# Designing a minibinder against a bacterial Trm112 family protein

Target, a bacterial Trm112 family protein: MIDKELLEILACPETKEPVHLAEQSLVDELNARIERGEVLNRGGEKVEKTMDGGLVREDRAFLYRIEEDIPIMLIDEAVPLKDLGLQETDATSQ

Starting binder: PSSLKDEVEDEFEEVAKEVEDKPHFKNLYKKLYKSFQINIKRIEKEEEEDDKDEKKERQIESLFENMILWLNRFKKLIKKKLQ

Computed backbone of the complex, before any changes:
């Protein structure tokens, strides 16, 4: 698992904004969609492997996947949560 | 671009020396370094998708800039925790 101290160090590679661990419900939903082949990254490539967790920008626009405790912090590999309708779906408004 | 790579390598070396005798921070260092190595390799693997070398260079430069930020934050974290 990603250390809390590591989270204080990490930042979005595009904007340098802080990132936070994704809620388990978001990870579970994204993994389900990944298994159905429904997730494209920013580079337009299909995400083929389920993830162990995710790092979400403060604005929840993008998620960076964590594989085997290694954050994949590449702009083109980010998962755009808006396109999946997940930017605000984990909020209490739903 | 080569000067930014040298800067990243210098910063990794500096932090490595700082945490050599601090097992907790050495473990964090290893994770950062491994993440850096894996992320570089993933950019290089995207040759099938890349239209131009310029796009790949921008991605690498962005990664190097982010690594400098991470290493600076790491050094601050070490100082904060050791006080």
């Amino acid at each position: 698992m990603i250390d809390k101290e590591l989270l204080e160090i990490l930042a979005c590679p595009e904007t340098k904004e802080p990132v936070h661990l994704a809620e388990q419900s978001l990870v579970d939903e994204l993994n389900a969609r990944i298994e159905r082949g429904e997730v494209l990254n920013r580079g337009g490539e299909k995400v083929e492997k389920t993830m162990d967790g995710g790092l979400v920008r403060e604005d929840r626009a993008f998620l960076y996947r964590i594989e085997e405790d290694i954050p994949i912090m590449l702009i083109d590999e980010a998962v755009p949560l808006k396109d999946l309708g997940l930017q605000e779906t984990d909020a209490t408004s739903q | 671009p080569s000067s930014l790579k040298d800067e990243v390598e210098d910063e990794f070396e500096e932090v490595a020396k700082e945490v050599e005798d601090k097992p907790h921070f050495k473990n964090l260092y290893k994770k950062l370094y491994k993440s850096f190595q894996i992320n570089i390799k993933r950019i290089e693997k995207e040759e099938e998708e890349d239209d131009k070398d310029e796009k790949k260079e921008r991605q690498i430069e962005s990664l190097f800039e982010n690594m400098i930020l991470w290493l600076n934050r790491f050094k601050k974290l070490i100082k904060k925790k050791l006080q």

All structures and outcomes here were computed, and none has been tested at the bench.

## Helix 2 and the target's Ile70 to Glu77 stretch

The first design made the substitution Ile43Arg in the binder's helix 2. What it produced was essentially unaltered predicted binding, so the starting sequence remained the working design. Ile43 had rested against the target's Leu74, whereas the arginine formed a salt bridge with the target's Asp76. Giving up a hydrophobic contact for an ion pair was apparently an even trade.

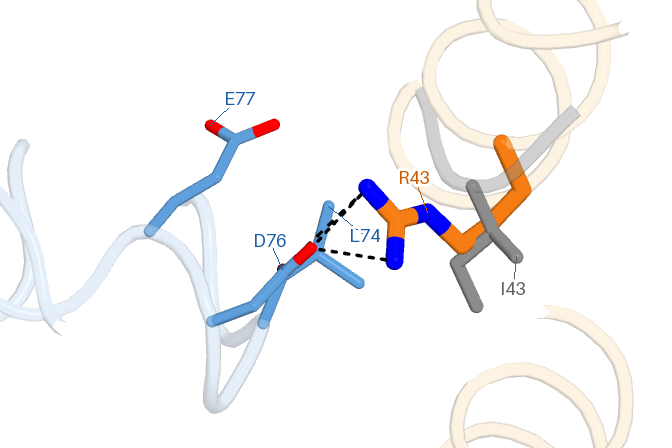
Ile43Arg near the target's Leu74, Asp76 and Glu77, with the old side chain in gray, the new one in orange and target residues in blue. Each close-up shows one of several predicted models, with close polar atoms joined by dashes; the text counts only contacts that most of the models share.

Next came Ser35Ile, also in helix 2. Its predicted effect on binding was an improvement, and it became the working design. The serine had touched the target's Pro71 and hydrogen bonded to its backbone. Isoleucine gave up that bond but kept the Pro71 contact and also reached the target's Leu6 and Ile70. These neighbors are all nonpolar, so covering them with a branched hydrocarbon was probably worth more than the hydroxyl had been. Elsewhere, the binder's Lys31 gained a salt bridge to the target's Asp3, while binder residues Leu28 and Lys81 stopped leaning on the target's Asp3 and Glu5, respectively.

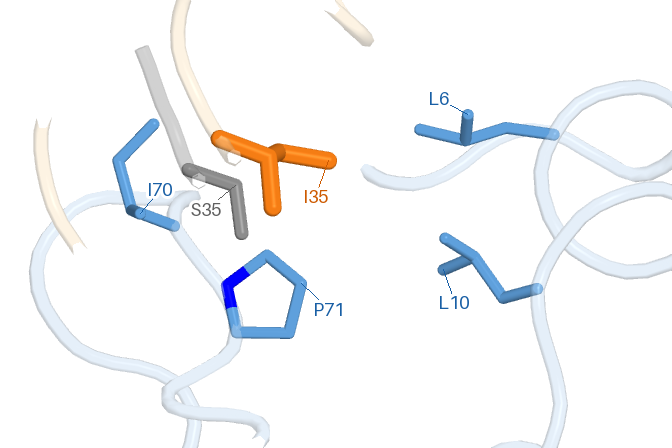
Ser35Ile among the target's Leu6, Leu10, Ile70 and Pro71.

## Around the target's Pro13, Ile70 and Ile75

Introducing Ser62Phe in helix 3 was expected to leave binding about where it was, and it was not kept. The serine had only grazed the target's Pro13 and Ile75, and the phenyl ring settled against both. However, the binder's Ile35 lost touch with the target's Ile70, and the binder's Arg73 exchanged a hydrogen bond to the target's Leu10 backbone for one to the Glu8 backbone. The extra nonpolar contact brought no net benefit.

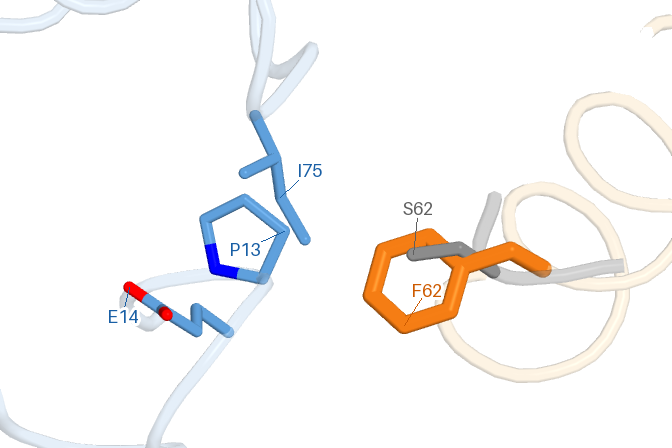
Ser62Phe beside the target's Pro13, Glu14 and Ile75.

Modelling suggested that Ile38Val, in helix 2, did not appreciably affect recognition of the target, so Ile38 stayed. Both side chains lay against the target's Ile70. Valine is a carbon shorter but similarly branched, which was seemingly enough for this contact.

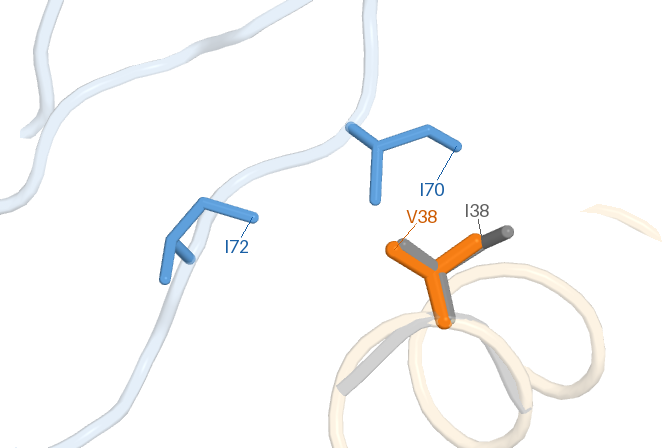
Ile38Val next to the target's Ile70 and Ile72.

What Ser62Tyr produced was, again, little change in predicted binding, and the serine was retained. Tyrosine made close contact with the target's Ile75, though not with Pro13, and the binder's Arg73 picked up a hydrogen bond to the target's Glu8 backbone. Since neither aromatic residue outdid serine, filling the space at position 62 appeared to matter little.

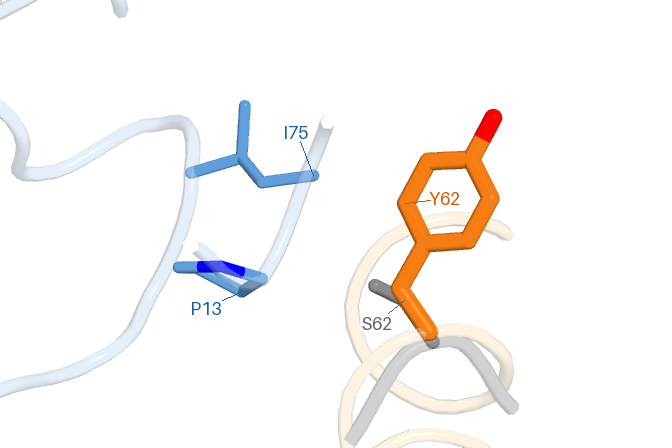
Ser62Tyr near the target's Pro13 and Ile75.

## Helix 3 and the target's Ile9 to Lys16 stretch

The following design carried Arg73Asn in helix 3. The computed verdict was better binding, and this became the working design. Arginine had touched the target's Ile9 and hydrogen bonded to the backbone at Ile9 and Leu10. Asparagine kept both kinds of interaction with Ile9 and let go of Leu10. Meanwhile, the binder's Asn66 and Trp70 gained hydrogen bonds to the target backbone at Pro13 and Ala11, respectively. One reading is that a short amide, which has less flexibility to lose than arginine, helped the helix seat itself along this loop.

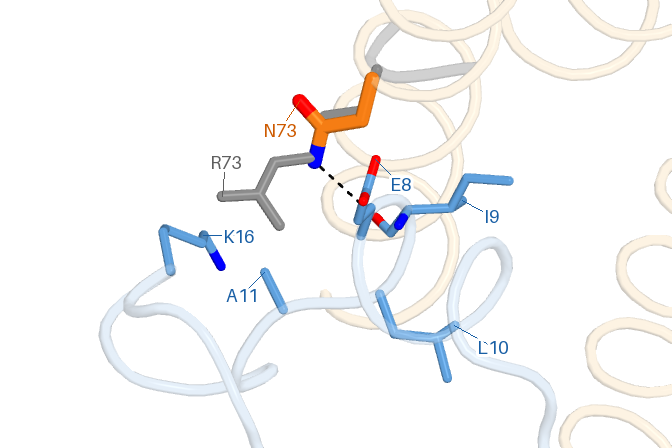
Arg73Asn with the target's Glu8, Ile9, Leu10, Ala11 and Lys16.

Introducing Leu69Tyr, a helical turn away, was predicted to leave binding intact without improving it, so it was set aside. Leucine had lain against the target's Lys16. Tyrosine held that contact and extended to the target's Ala11, while the binder's Ile35 slipped away from the target's Ile70. Either side chain can cover the hydrocarbon part of a lysine, which may be why they performed alike.

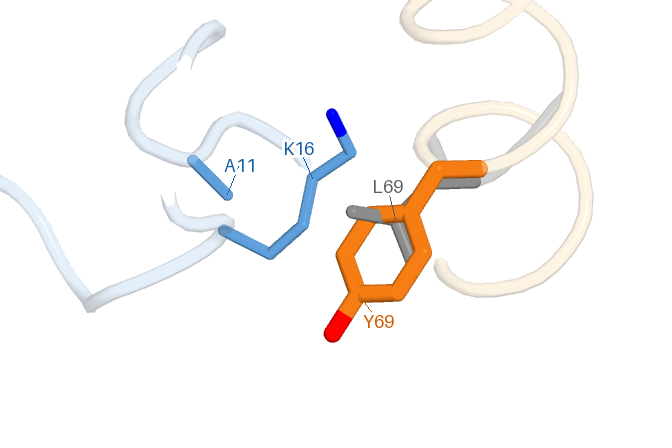
Leu69Tyr alongside the target's Ala11 and Lys16.

The next design paired Glu46Lys, in the loop after helix 2, with Trp70His in helix 3. The calculations suggested that together they enhanced recognition of the target, and both entered the working design. Glu46 had sat close to the target's Glu77, a like-charge pairing that lysine turned into a salt bridge. Histidine preserved the tryptophan's contacts with the target's Ile9, Leu10 and Ala11, including the hydrogen bond to the Ala11 backbone, but no longer reached Met73.

Other binder residues adjusted too. Leu28 met the target's Glu5, Leu69 met Ala11, and Asn66 moved its backbone hydrogen bond from Pro13 to Ala11. Relief of charge repulsion and a better fit for the smaller ring were both plausible explanations, but neither substitution was tried alone, so the credit belonged to the pair.

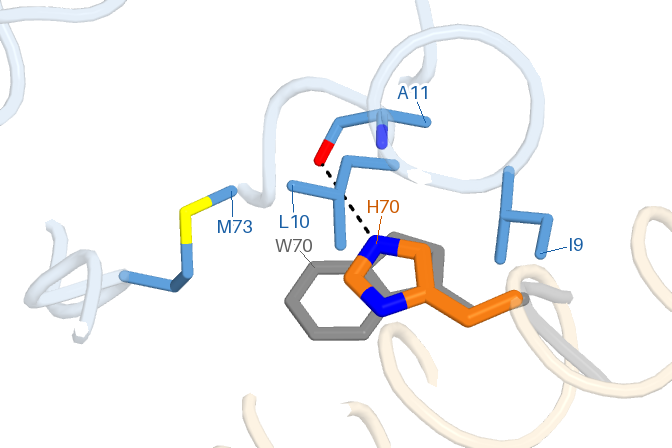
Trp70His against the target's Ile9, Leu10, Ala11 and Met73.

## Nonpolar contacts near the target's Leu6 and Ile9

Leu32Lys in helix 2 was then combined with Leu69Gln in helix 3. What they produced was much weaker predicted binding, and both were dropped. Lys32 still touched the target's Ile9, as leucine had, and Gln69 kept the target's Lys16 but lost Ala11. The binder's Gln59 and Leu63 gained contacts with the target's Asp76 and Leu74, respectively. These modest shifts hardly explained so large a loss. Putting a charge against Ile9 may have been costly, and replacing both leucines with polar residues may have unsettled the binder's helices, but the effects could not be separated.

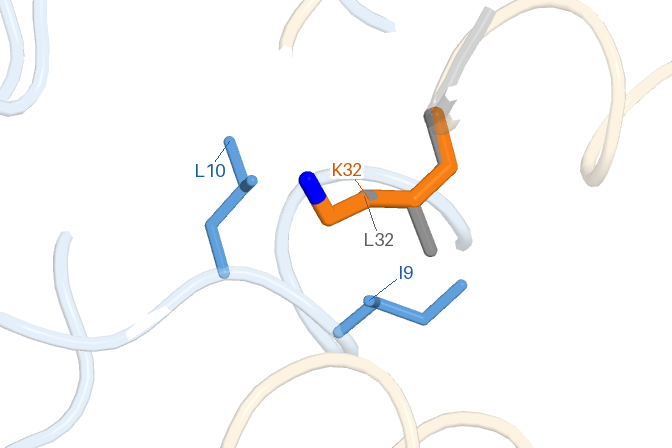
Leu32Lys beside the target's Ile9 and Leu10.

Leu32Trp was tried by itself. The forecast for binding was an impairment, so Leu32 remained. The indole touched the target's Leu6 in place of Ile9. Being hydrophobic was evidently not sufficient here, and the position probably suited a leucine-sized, uncharged side chain that could sit against Ile9.

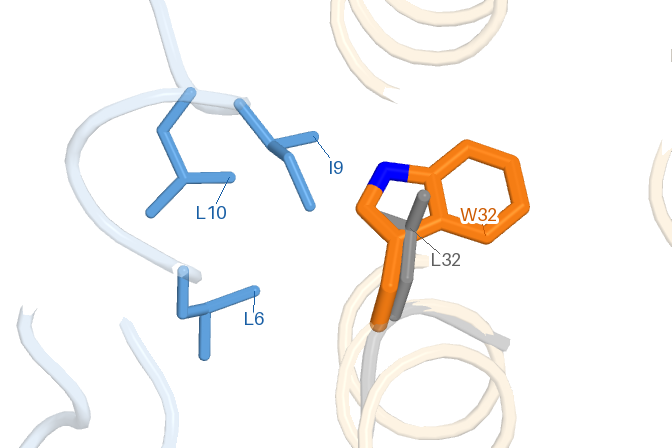
Leu32Trp near the target's Leu6, Ile9 and Leu10.

Introducing Leu28Ala and Asn39Gln together, both in helix 2, was predicted to lower binding, and neither was carried forward. Leu28 had covered the target's Glu5, Leu6 and Ile9, whereas alanine only skimmed Asp3, Glu5 and Leu6. Asn39 had hydrogen bonded to the target backbone at Pro71 and Met73 while touching Ile72 and Leu74. The longer glutamine lost the Pro71 bond, kept the Met73 bond, and lay against Met73 and Leu74.

The binder's Phe25, Asn27 and Lys31 made new contacts around the target's Asp3 and Glu5. However, its Leu32 left Ile9, its Leu69 left Ala11, and its Lys81 lost the salt bridge to Glu5. Thinner nonpolar coverage, a poorer match to the target backbone, or both could have been responsible.

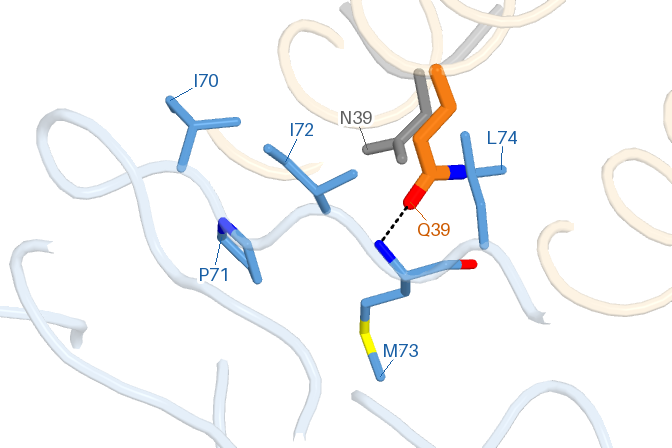
Asn39Gln along the target's Ile70, Pro71, Ile72, Met73 and Leu74.

## The target's acidic residues and their surroundings

Predictions for His24Arg, in helix 2, suggested no real effect on recognition of the target, and the working design kept its histidine. His24 had touched the target's Glu5 and hydrogen bonded to it, and arginine replaced this with a salt bridge. Either polar partner seemed to satisfy the carboxylate.

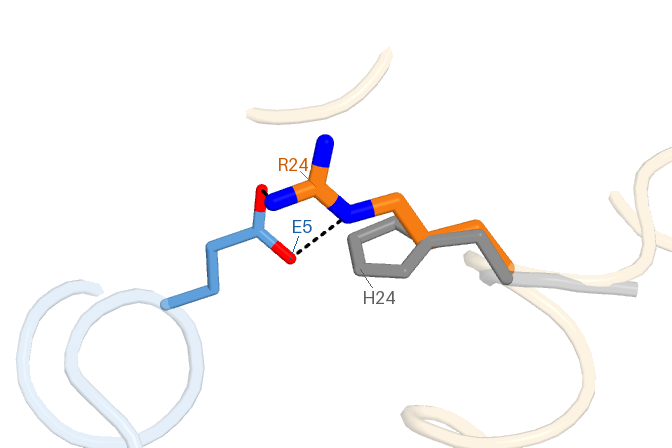
His24Arg facing the target's Glu5.

What Ile60Lys in helix 3 produced was unaltered predicted binding, and it was not adopted. Neither residue made lasting contact with the target, so the added charge had no evident partner there.

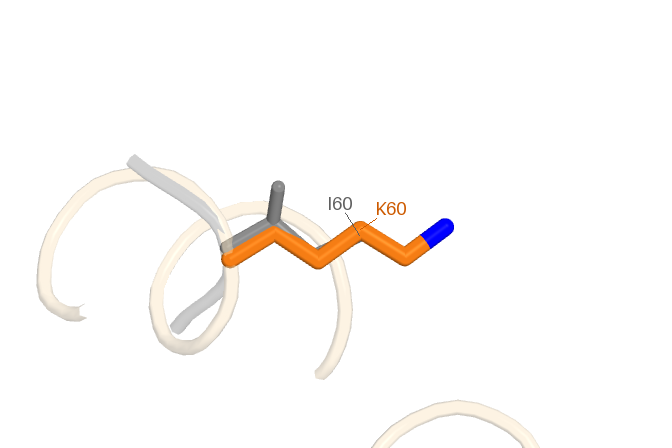
Ile60Lys, with no target residue near enough to be drawn.

Another design joined Lys31Ala with Ile35Leu in helix 2. For binding, the pair was a probable wash, and the working design stood. Alanine gave up the lysine's salt bridge to the target's Asp3 and merely brushed Leu6. Leu35 kept the target's Pro71 but traded Leu6 and Ile70 for Leu10 and Met73, and the binder's Leu32 lost contact with Ile9. This suggested that the salt bridge was dispensable and that either aliphatic residue could serve at 35, although opposing effects might have cancelled.

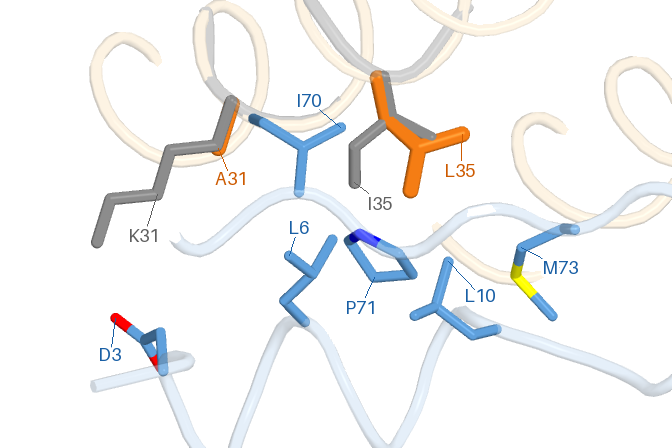
Lys31Ala and Ile35Leu with the target's Asp3, Leu6, Leu10, Ile70, Pro71 and Met73.

Introducing Lys55Arg in helix 3 was expected to leave binding much the same, so it was not kept. Lysine had scarcely reached the target's Asp76. Arginine formed a salt bridge with it, and the binder's Gln59 also settled against that aspartate. As at position 43, an ion pair with Asp76 brought no clear gain, perhaps because water competed well for these charges.

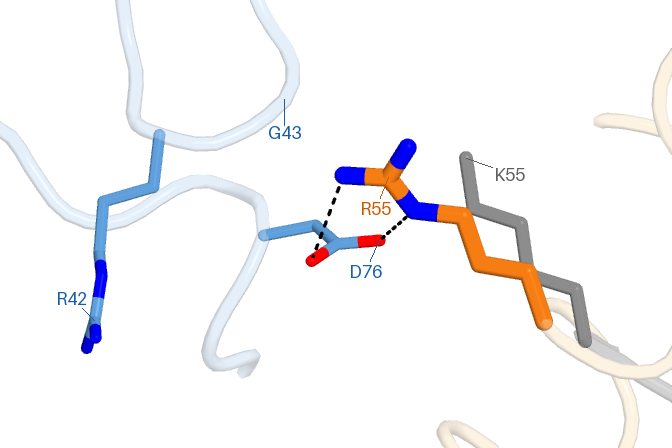
Lys55Arg near the target's Arg42, Gly43 and Asp76.

His24Arg and Lys55Arg were then combined. Modelling suggested that recognition of the target was still about the same, and the working design was unchanged. Arg24 again replaced the histidine's hydrogen bond with a salt bridge to the target's Glu5, and Arg55 again paired with Asp76, which the binder's Gln59 also leaned on. The binder's Lys81 lost its own bridge to Glu5, so one partner for that glutamate seemed simply to replace another.

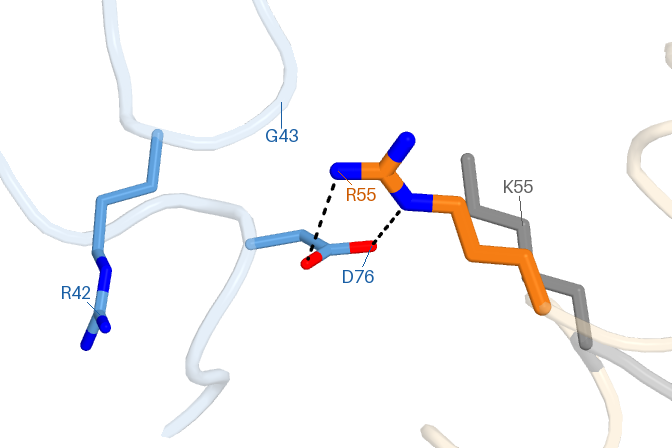
Lys55Arg in the combined design, with the target's Arg42, Gly43 and Asp76.

## What the predictions favored against this target

The best design overall carried Ser35Ile, Glu46Lys, Trp70His and Arg73Asn. Its predicted binding was far better than that of the starting binder, and its interface was modelled with confidence.

Final binder: PSSLKDEVEDEFEEVAKEVEDKPHFKNLYKKLYKIFQINIKRIEKKEEEDDKDEKKERQIESLFENMILHLNNFKKLIKKKLQ

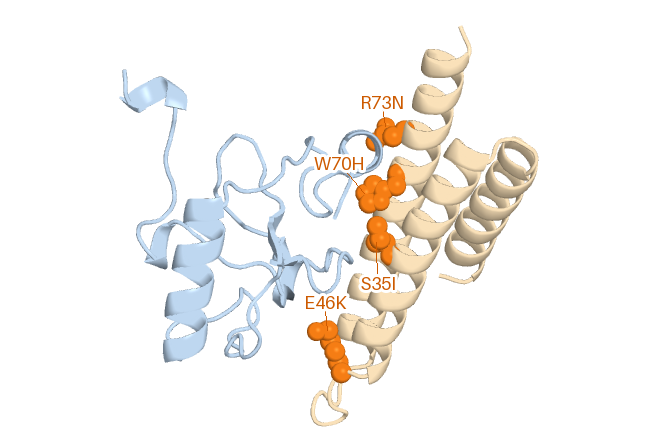
The whole final complex, with the target in pale blue, the binder in pale orange and side chains that differ from the start as orange spheres.

The predictions favored medium-sized aliphatic side chains on helix 2, over the target's Leu6, Ile9, Ile70 and Pro71. That meant leucine at binder positions 28 and 32, isoleucine or possibly leucine at 35, and isoleucine or valine at 38. The best design also kept Leu69, Phe74 and Leu77 on helix 3, with tyrosine tolerated at 69 and the latter two positions never varied.

Along the target's loops, the predictions favored compact polar residues able to hydrogen bond to backbone. The binder's Asn39 served Pro71 and Met73, its Asn73 served Ile9, and its Asn66 and His70 served Ala11. Lysine at 46, opposite the target's Glu77, was favored as part of a pair with His70.

Arginine at 24, 43 or 55, an aromatic ring at 62 and lysine at 60 offered no predicted gain. The changes to avoid, on these predictions, were tryptophan at 32, the polar pair of Lys32 and Gln69, and shrinking Leu28 while lengthening Asn39.